# Exploring a minibinder against methyl-accepting chemotaxis protein 4

The target is bacterial methyl-accepting chemotaxis protein 4: METAVSLLAAIHARQQKGEMSAEKAKELAAGLLRELRYGKEGYFWADTTEGVNVVLYGRKDTEGRNRLADKDAKGVFYVKEFLARGKTGGYVEYLFTKKGQTAPLPKRSYVLLFKPFGWVVGTGYYR

The starting binder is: MSSEGGELTEEEKEEKEEAIESFLRELMAPFREAFSEVLRAFEDRGLSPSEKRRLKEEAMASLRRAVYKKLRQ

A model of the two together, with the target as the first chain:
Amino acid sequence: METAVSLLAAIHARQQKGEMSAEKAKELAAGLLRELRYGKEGYFWADTTEGVNVVLYGRKDTEGRNRLADKDAKGVFYVKEFLARGKTGGYVEYLFTKKGQTAPLPKRSYVLLFKPFGWVVGTGYYR
Amino acid sequence: MSSEGGELTEEEKEEKEEAIESFLRELMAPFREAFSEVLRAFEDRGLSPSEKRRLKEEAMASLRRAVYKKLRQ
Repeated sequence: METAVSLLAAIHARQQKGEMSAEKAKELAAGLLRELRYGKEGYFWADTTEGVNVVLYGRKDTEGRNRLADKDAKGVFYVKEFLARGKTGGYVEYLFTKKGQTAPLPKRSYVLLFKPFGWVVGTGYYR
Repeated sequence: MSSEGGELTEEEKEEKEEAIESFLRELMAPFREAFSEVLRAFEDRGLSPSEKRRLKEEAMASLRRAVYKKLRQ
């Protein structure tokens, strides 16, 4: 499964050729993910394999926070599911709140690990 | 009037733009392929061919904007 991680792979390739540091590569990758949009509500996020948020649309203040203990209104630990399902690529269904709203809504996301950065990258849609 | 210490020459501006475009070209094909995988993963939404095309076009335009935003600064 070669979703948004192909973008990260291209950045990592430049890092490996010495064109930027590992820290600069991650900073650029996070910046691009933060800006990417598609459709009305499409975006990409990333968490480290330890559950630390790298980027999340509408939640800049969550960057750097460990999200492993976060759970939805039905008790689903959705970040733990991202990390588990992301190892080989997979789907997670959970409740999540859109930016600027308070009602949790059903969301289905696809997640995949980009191993060179240790990031699980995800994108999804509200059902 | 430009000052030597404050602005890029016309040649330097062209080189910067070429470097940004070269990087964007390196990202475009892998990202287009990867986004086709995202659309495939969303097949249960029942998106029409025109909706899929629109989403892909929007994602690619977003990539171009993001690259220029991050690399011109």

Every structure here is computed rather than measured, and every outcome reflects how a prediction rates the interface.

## L55→I

Q: Is the L55→I variant predicted to bind less well than the starting binder, our working design?

A: Yes, less well, so leucine stays. On the binder's second helix, L55 rests against target Y38. Isoleucine keeps that contact and adds target G39, so the contacts alone don't explain the loss. Branching close to the backbone may suit the helix less well.

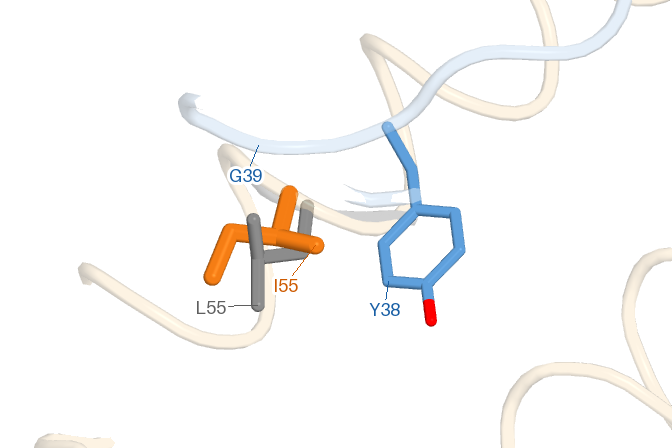
Binder L55→I, with the old side chain gray, the new one orange, and target Y38 and G39 blue. These views use one predicted model apiece and draw its polar contacts as dashes; some don't hold up in repeat predictions, and the text doesn't count them.

## A41→Y/S62→T

Q: Which better describes the prediction for A41→Y/S62→T: a stronger binder than the working design, or a weaker one?

A: A much weaker one, and it is dropped. On the first helix, tyrosine preserves alanine's contacts with target Y91 and Y110. On the second, threonine holds on to target R37 but loses serine's packing against L36 and its hydrogen bond to the E35 backbone. That casts suspicion on threonine, though either change could be responsible.

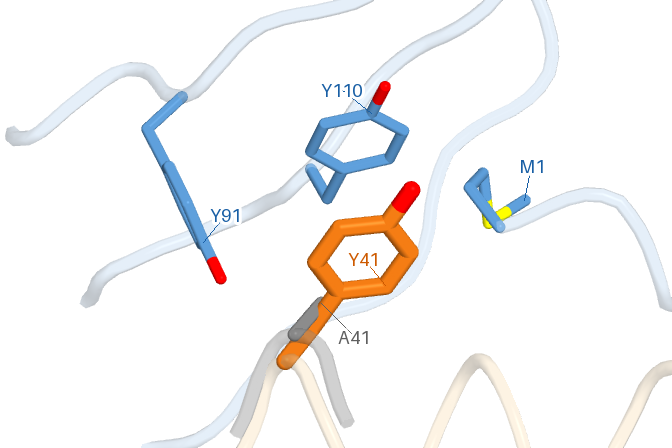
Binder A41→Y with target Y91 and Y110.

## R40→M

Q: What's the predicted effect of R40→M on binding?

A: Negative, so arginine remains. Neither side chain at this first-helix position touches the target consistently. In the variant, however, binder E37 lies near target E2. Removing a positive charge may leave these acids repelling each other.

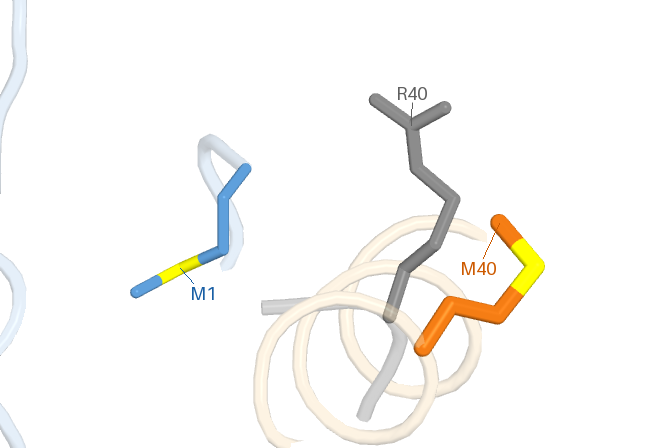
Binder R40→M with target M1.

## E26→W/L63→Y

Q: In which direction, if any, does E26→W/L63→Y move computed binding?

A: Sharply downward, and neither change is kept. In the working design, E26 on the first helix forms a salt bridge with target R14, while L63 on the second meets target L7 and L36. Tryptophan cannot make that bridge, and tyrosine may crowd the leucines. The variant cannot be placed reliably, so both explanations are inferences.

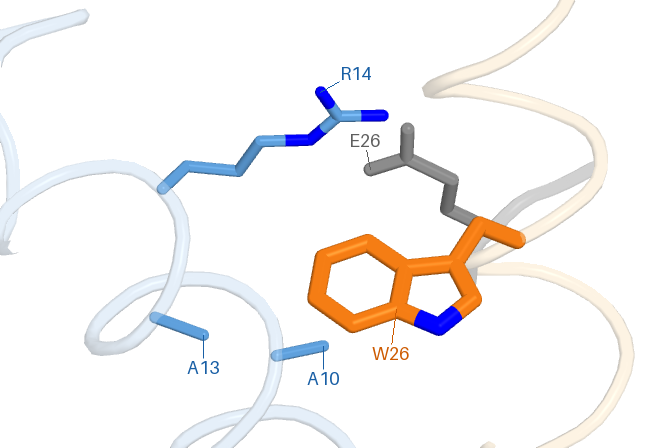
Binder E26→W with target A10, A13 and R14.

## F35→L/S62→M

Q: Would you expect F35→L/S62→M to improve, impair or maintain binding?

A: It is predicted to impair binding severely, and we set it aside. F35 on the first helix sits against target Y38 and F44, and binder S62 hydrogen-bonds to the target backbone. The pair removes both an aromatic ring and a hydroxyl, and either loss could matter. No dependable arrangement emerges to show new contacts.

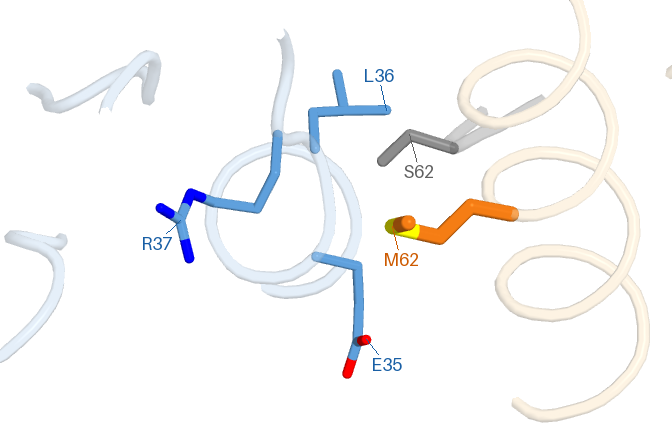
Binder S62→M with target E35, L36 and R37.

## L63→R

Q: Our budget covers only variants predicted to improve binding. Does L63→R qualify?

A: It doesn't; modelled binding falls steeply. Binder L63 nestles against target L7 and L36, whereas the arginine variant finds no convincing fit. Burying a charge among those leucines is probably costly.

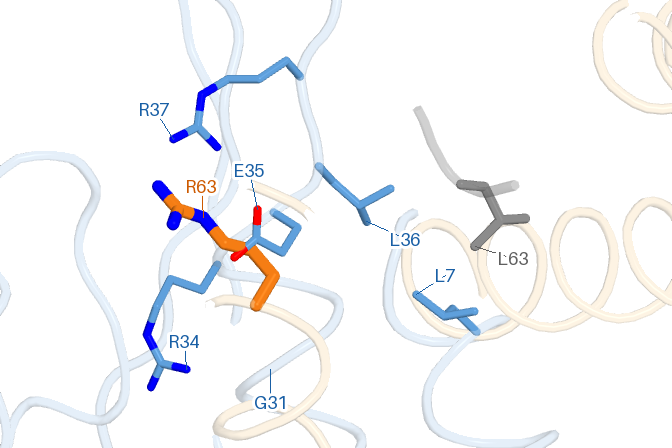
Binder L63→R, overlaid on the working design's pose, with target residues including L7 and L36.

## A34→T

Q: Does the A34→T variant bind less well than the working design in the prediction?

A: Yes, less well, so we pass it over. On the first helix, A34 touches target T3. Threonine adds contact with target E2 and hydrogen bonds to T3 and S6, gains that don't account for the result. Polar groups give up water to pair with each other, and perhaps these bonds fail to repay that cost.

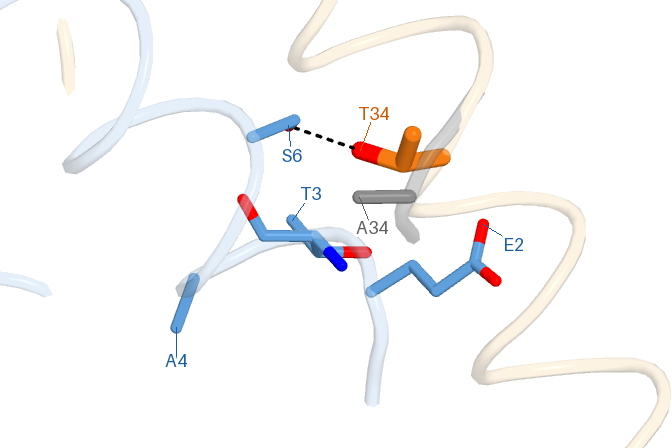
Binder A34→T with target E2, T3, A4 and S6.

## A41→M/K70→M

Q: Is A41→M/K70→M modelled as a stronger binder than the working design, or a weaker one?

A: Neither; predicted binding is about equal, and the working design stands. On the second helix, M70 keeps lysine's contacts with target G31 and L32, adds L28, and removes a positive charge near target R34.

Binder M41 still touches target Y91, without the backbone hydrogen bond, and trades Y110 for T123, G124 and Y125. Meanwhile, binder F42 loses target T123 and G124, and binder D44 loses its salt bridge to target R108. Gains and losses may cancel.

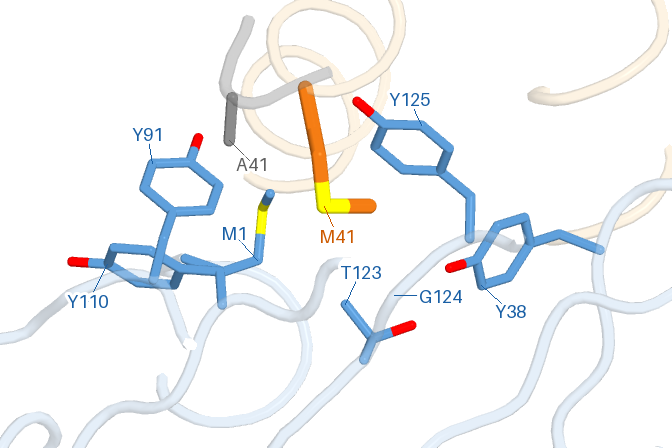
Binder A41→M with target residues including Y91, Y110, T123, G124 and Y125.

## F35→Q

Q: What verdict describes the computed effect of F35→Q on binding?

A: Negative, and strongly so. We keep phenylalanine, whose ring meets target Y38 and F44. With glutamine, the binder's placement becomes uncertain, suggesting that a flexible polar amide is a poor partner for this aromatic patch.

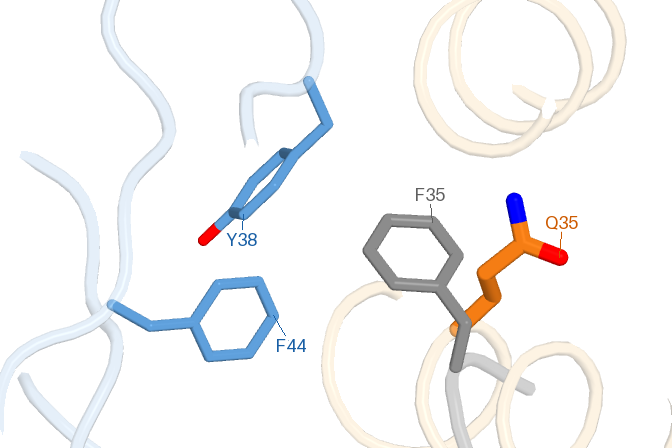
Binder F35→Q with target Y38 and F44.

## L55→Y

Q: Which way, if at all, does predicted binding shift with L55→Y?

A: Downward, so leucine is retained. Like isoleucine, tyrosine touches target G39 as well as Y38. Elsewhere, binder S62 loses its hydrogen bond to the target E35 backbone, although binder K70 escapes the like charge of target R34. Leucine's shape may simply fit this target loop better than either replacement.

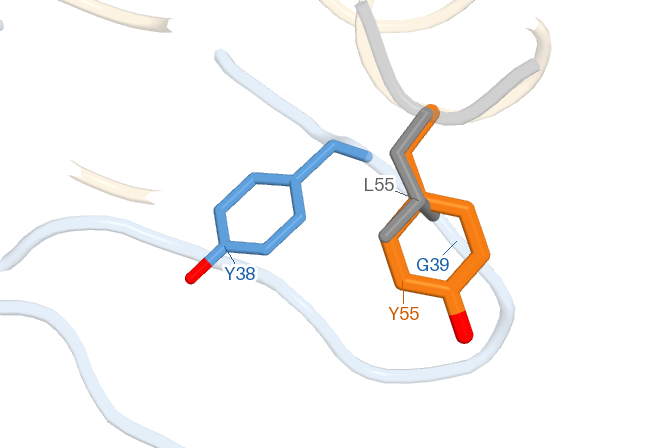
Binder L55→Y with target Y38 and G39.

## S62→Y

Q: What's your estimate: does S62→Y improve, impair or maintain binding?

A: The prediction says it greatly impairs binding, so serine stays. Tyrosine still lies against target L36 and R37, but the hydrogen bonds to the backbone of E35 and R37 disappear. Both side chains carry a hydroxyl, but tyrosine probably holds its own too far out for this close approach.

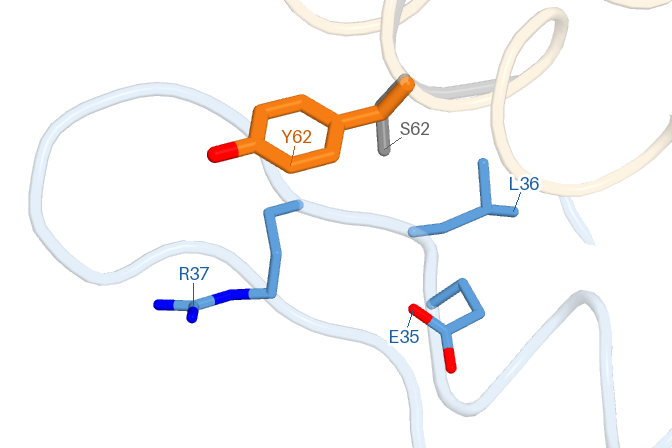
Binder S62→Y with target E35, L36 and R37.

## K70→M

Q: If we pay only for predicted gains in binding, does K70→M alone qualify?

A: It qualifies; computed binding goes up, and this becomes the working design. Lysine sits against target G31 and L32, with its charge near target R34. Methionine keeps the packing, reaches target L28 and presumably relieves the repulsion. Binder F42 also picks up target Y110. This suggests that A41→M offsets the benefit in the earlier pair.

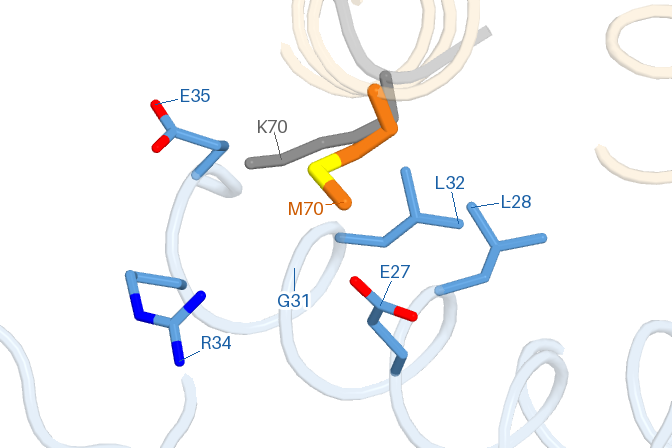
Binder K70→M with target residues including L28, G31, L32 and R34.

## F23→Y/F42→D

Q: Should we expect F23→Y/F42→D to bind less well than the new working design?

A: Yes, far less well by prediction, and it is discarded. Both positions lie on the first helix, where F23 meets target R14 and L28, and F42 covers target Y91, Y110, T123, G124 and Y125. A short, charged aspartate seems ill suited to those tyrosine-rich strands, but the variant has no trustworthy placement and the changes aren't separated.

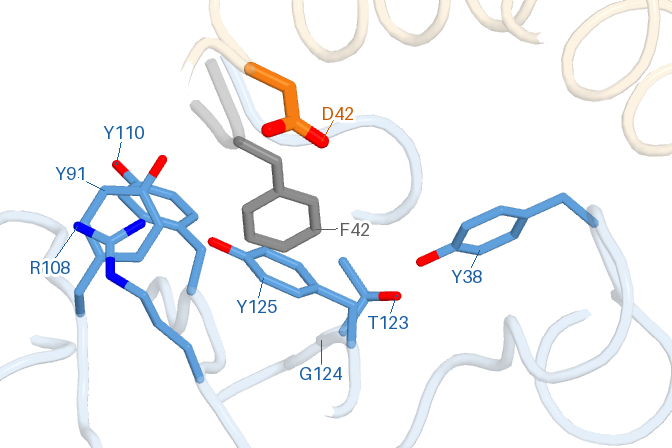
Binder F42→D with target residues including Y91, Y110, T123, G124 and Y125.

## A34→W/E58→N

Q: Does A34→W/E58→N come out as a stronger predicted binder than the working design, or a weaker one?

A: A stronger one, and both changes join K70→M in the working design. Where alanine touches only target T3, tryptophan reaches V5, L7, L33, F44 and V121, apparently filling a hydrophobic pocket. On the second helix, N58 keeps glutamate's hydrogen bond to the target G39 backbone and adds contact with Y38.

Neighbouring contacts shift too: binder P30 gains target A10, for example, while binder L63 loses target L7. Pocket filling is an appealing explanation, but neither change is tested alone.

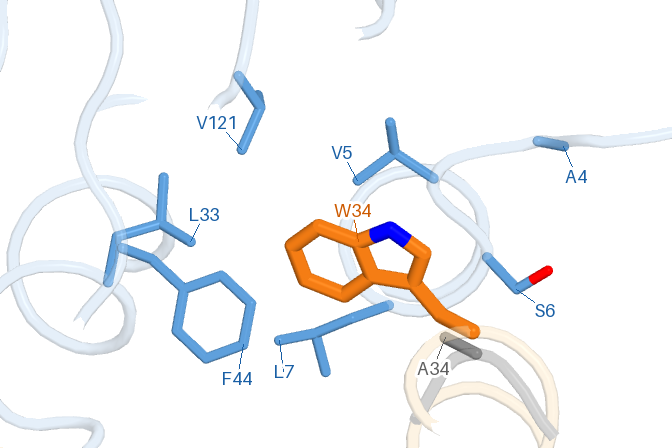
Binder A34→W with target residues including V5, L7, L33, F44 and V121.

## F23→L

Q: How does F23→L affect modelled binding?

A: Neutrally, so the working design keeps F23. Leucine touches the same target residues, R14 and L28, suggesting that an aromatic ring isn't essential here. Binder E26 comes near the like-charged target E19 without an evident net cost.

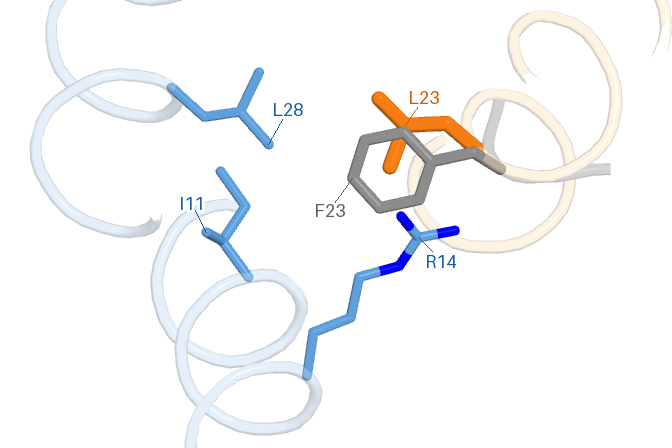
Binder F23→L with target I11, R14 and L28.

## F23→D/P30→W

Q: For F23→D/P30→W, what is the direction of any predicted change in binding?

A: Steeply downward, and the pair is rejected. Aspartate would replace a hydrophobic contact with target L28 by a charge, while tryptophan may be too bulky where the first helix's compact P30 meets target S6 and A10. The modelled complex is too uncertain to tell these possibilities apart.

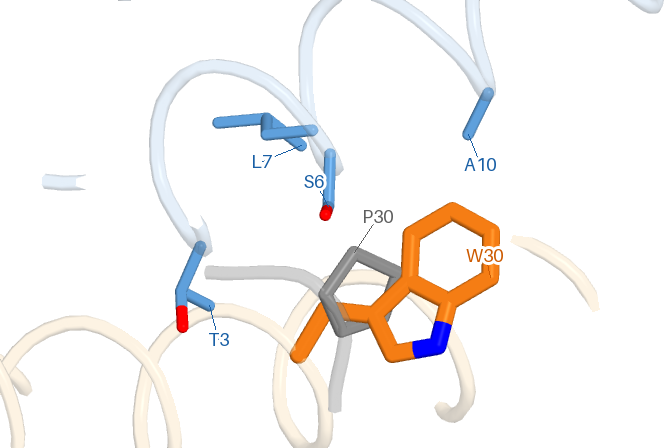
Binder P30→W with target T3, S6, L7 and A10.

## M70→Q

Q: Is M70→Q likely to improve, impair or maintain binding?

A: It is expected to maintain binding, and methionine stays. Glutamine lies against the same target L28, G31 and L32. Since a polar side chain does about as well, the earlier gain probably comes from shedding lysine's charge or reaching L28, more than from hydrophobicity.

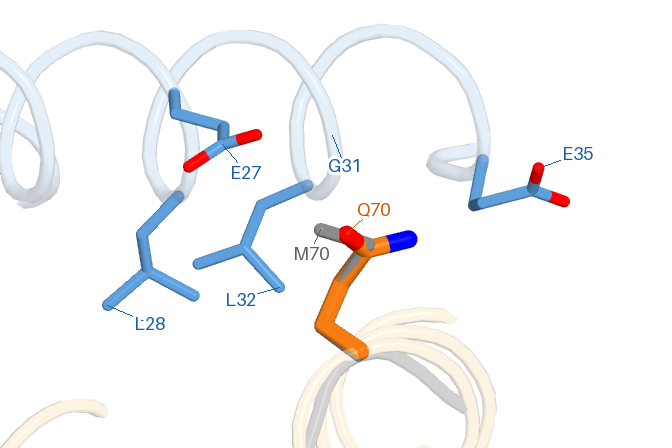
Binder M70→Q with target residues including L28, G31 and L32.

## L63→E/L71→I

Q: With funds only for better predicted binders, does L63→E/L71→I make the cut?

A: It doesn't; computed binding goes down. Glutamate keeps leucine's contact with target L36 but puts a charge against it, a plausible cost. At position 71 on the second helix, either residue only grazes target L28. Binder A66 also loses target L32. Neither change can be blamed alone.

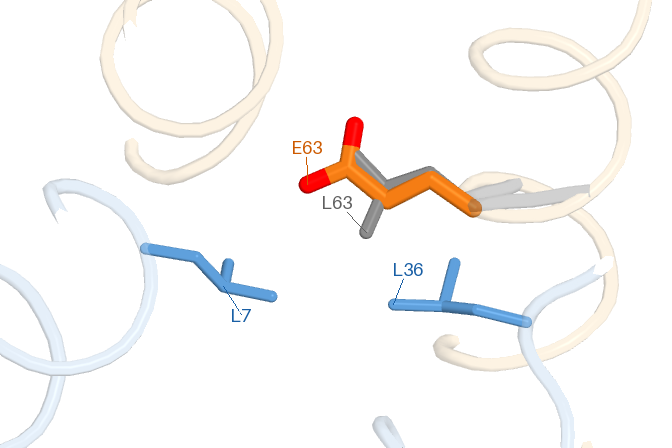
Binder L63→E with target L7 and L36.

## What this target wants from a binder

The best design carries A34→W/E58→N/K70→M, has a confidently modelled interface, and is predicted to bind far better than the start: MSSEGGELTEEEKEEKEEAIESFLRELMAPFREWFSEVLRAFEDRGLSPSEKRRLKENAMASLRRAVYKMLRQ

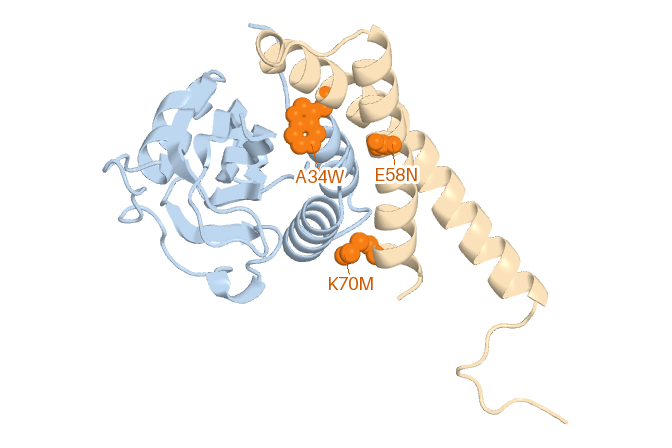
The final complex, with the target pale blue, the binder pale orange, and binder W34, N58 and M70 as orange spheres.

The predictions favor large hydrophobic side chains along the binder's first helix. F31 meets target L7, L36 and F44, W34 occupies the neighbouring pocket, F35 meets target Y38 and F44, and F42 covers the strand around target G124. Salt bridges flank this core, from binder E26 to target R14 and from binder D44 to target R108 and R127. Binder position 23 accepts phenylalanine or leucine.

On the second helix, they favor leucines at 55 and 63, a small serine at 62 that can bond to the target backbone, and uncharged methionine or glutamine at 70. N58 bonds to the backbone of target G39, though its support comes only in combination with W34.

They disfavor glutamine at binder position 35, threonine at 34, bulk at 62, charge at 63, and replacing R40 with methionine. Extra contacts alone are no guarantee, as both variants at 55 touch more of the target loop yet are predicted to bind less well.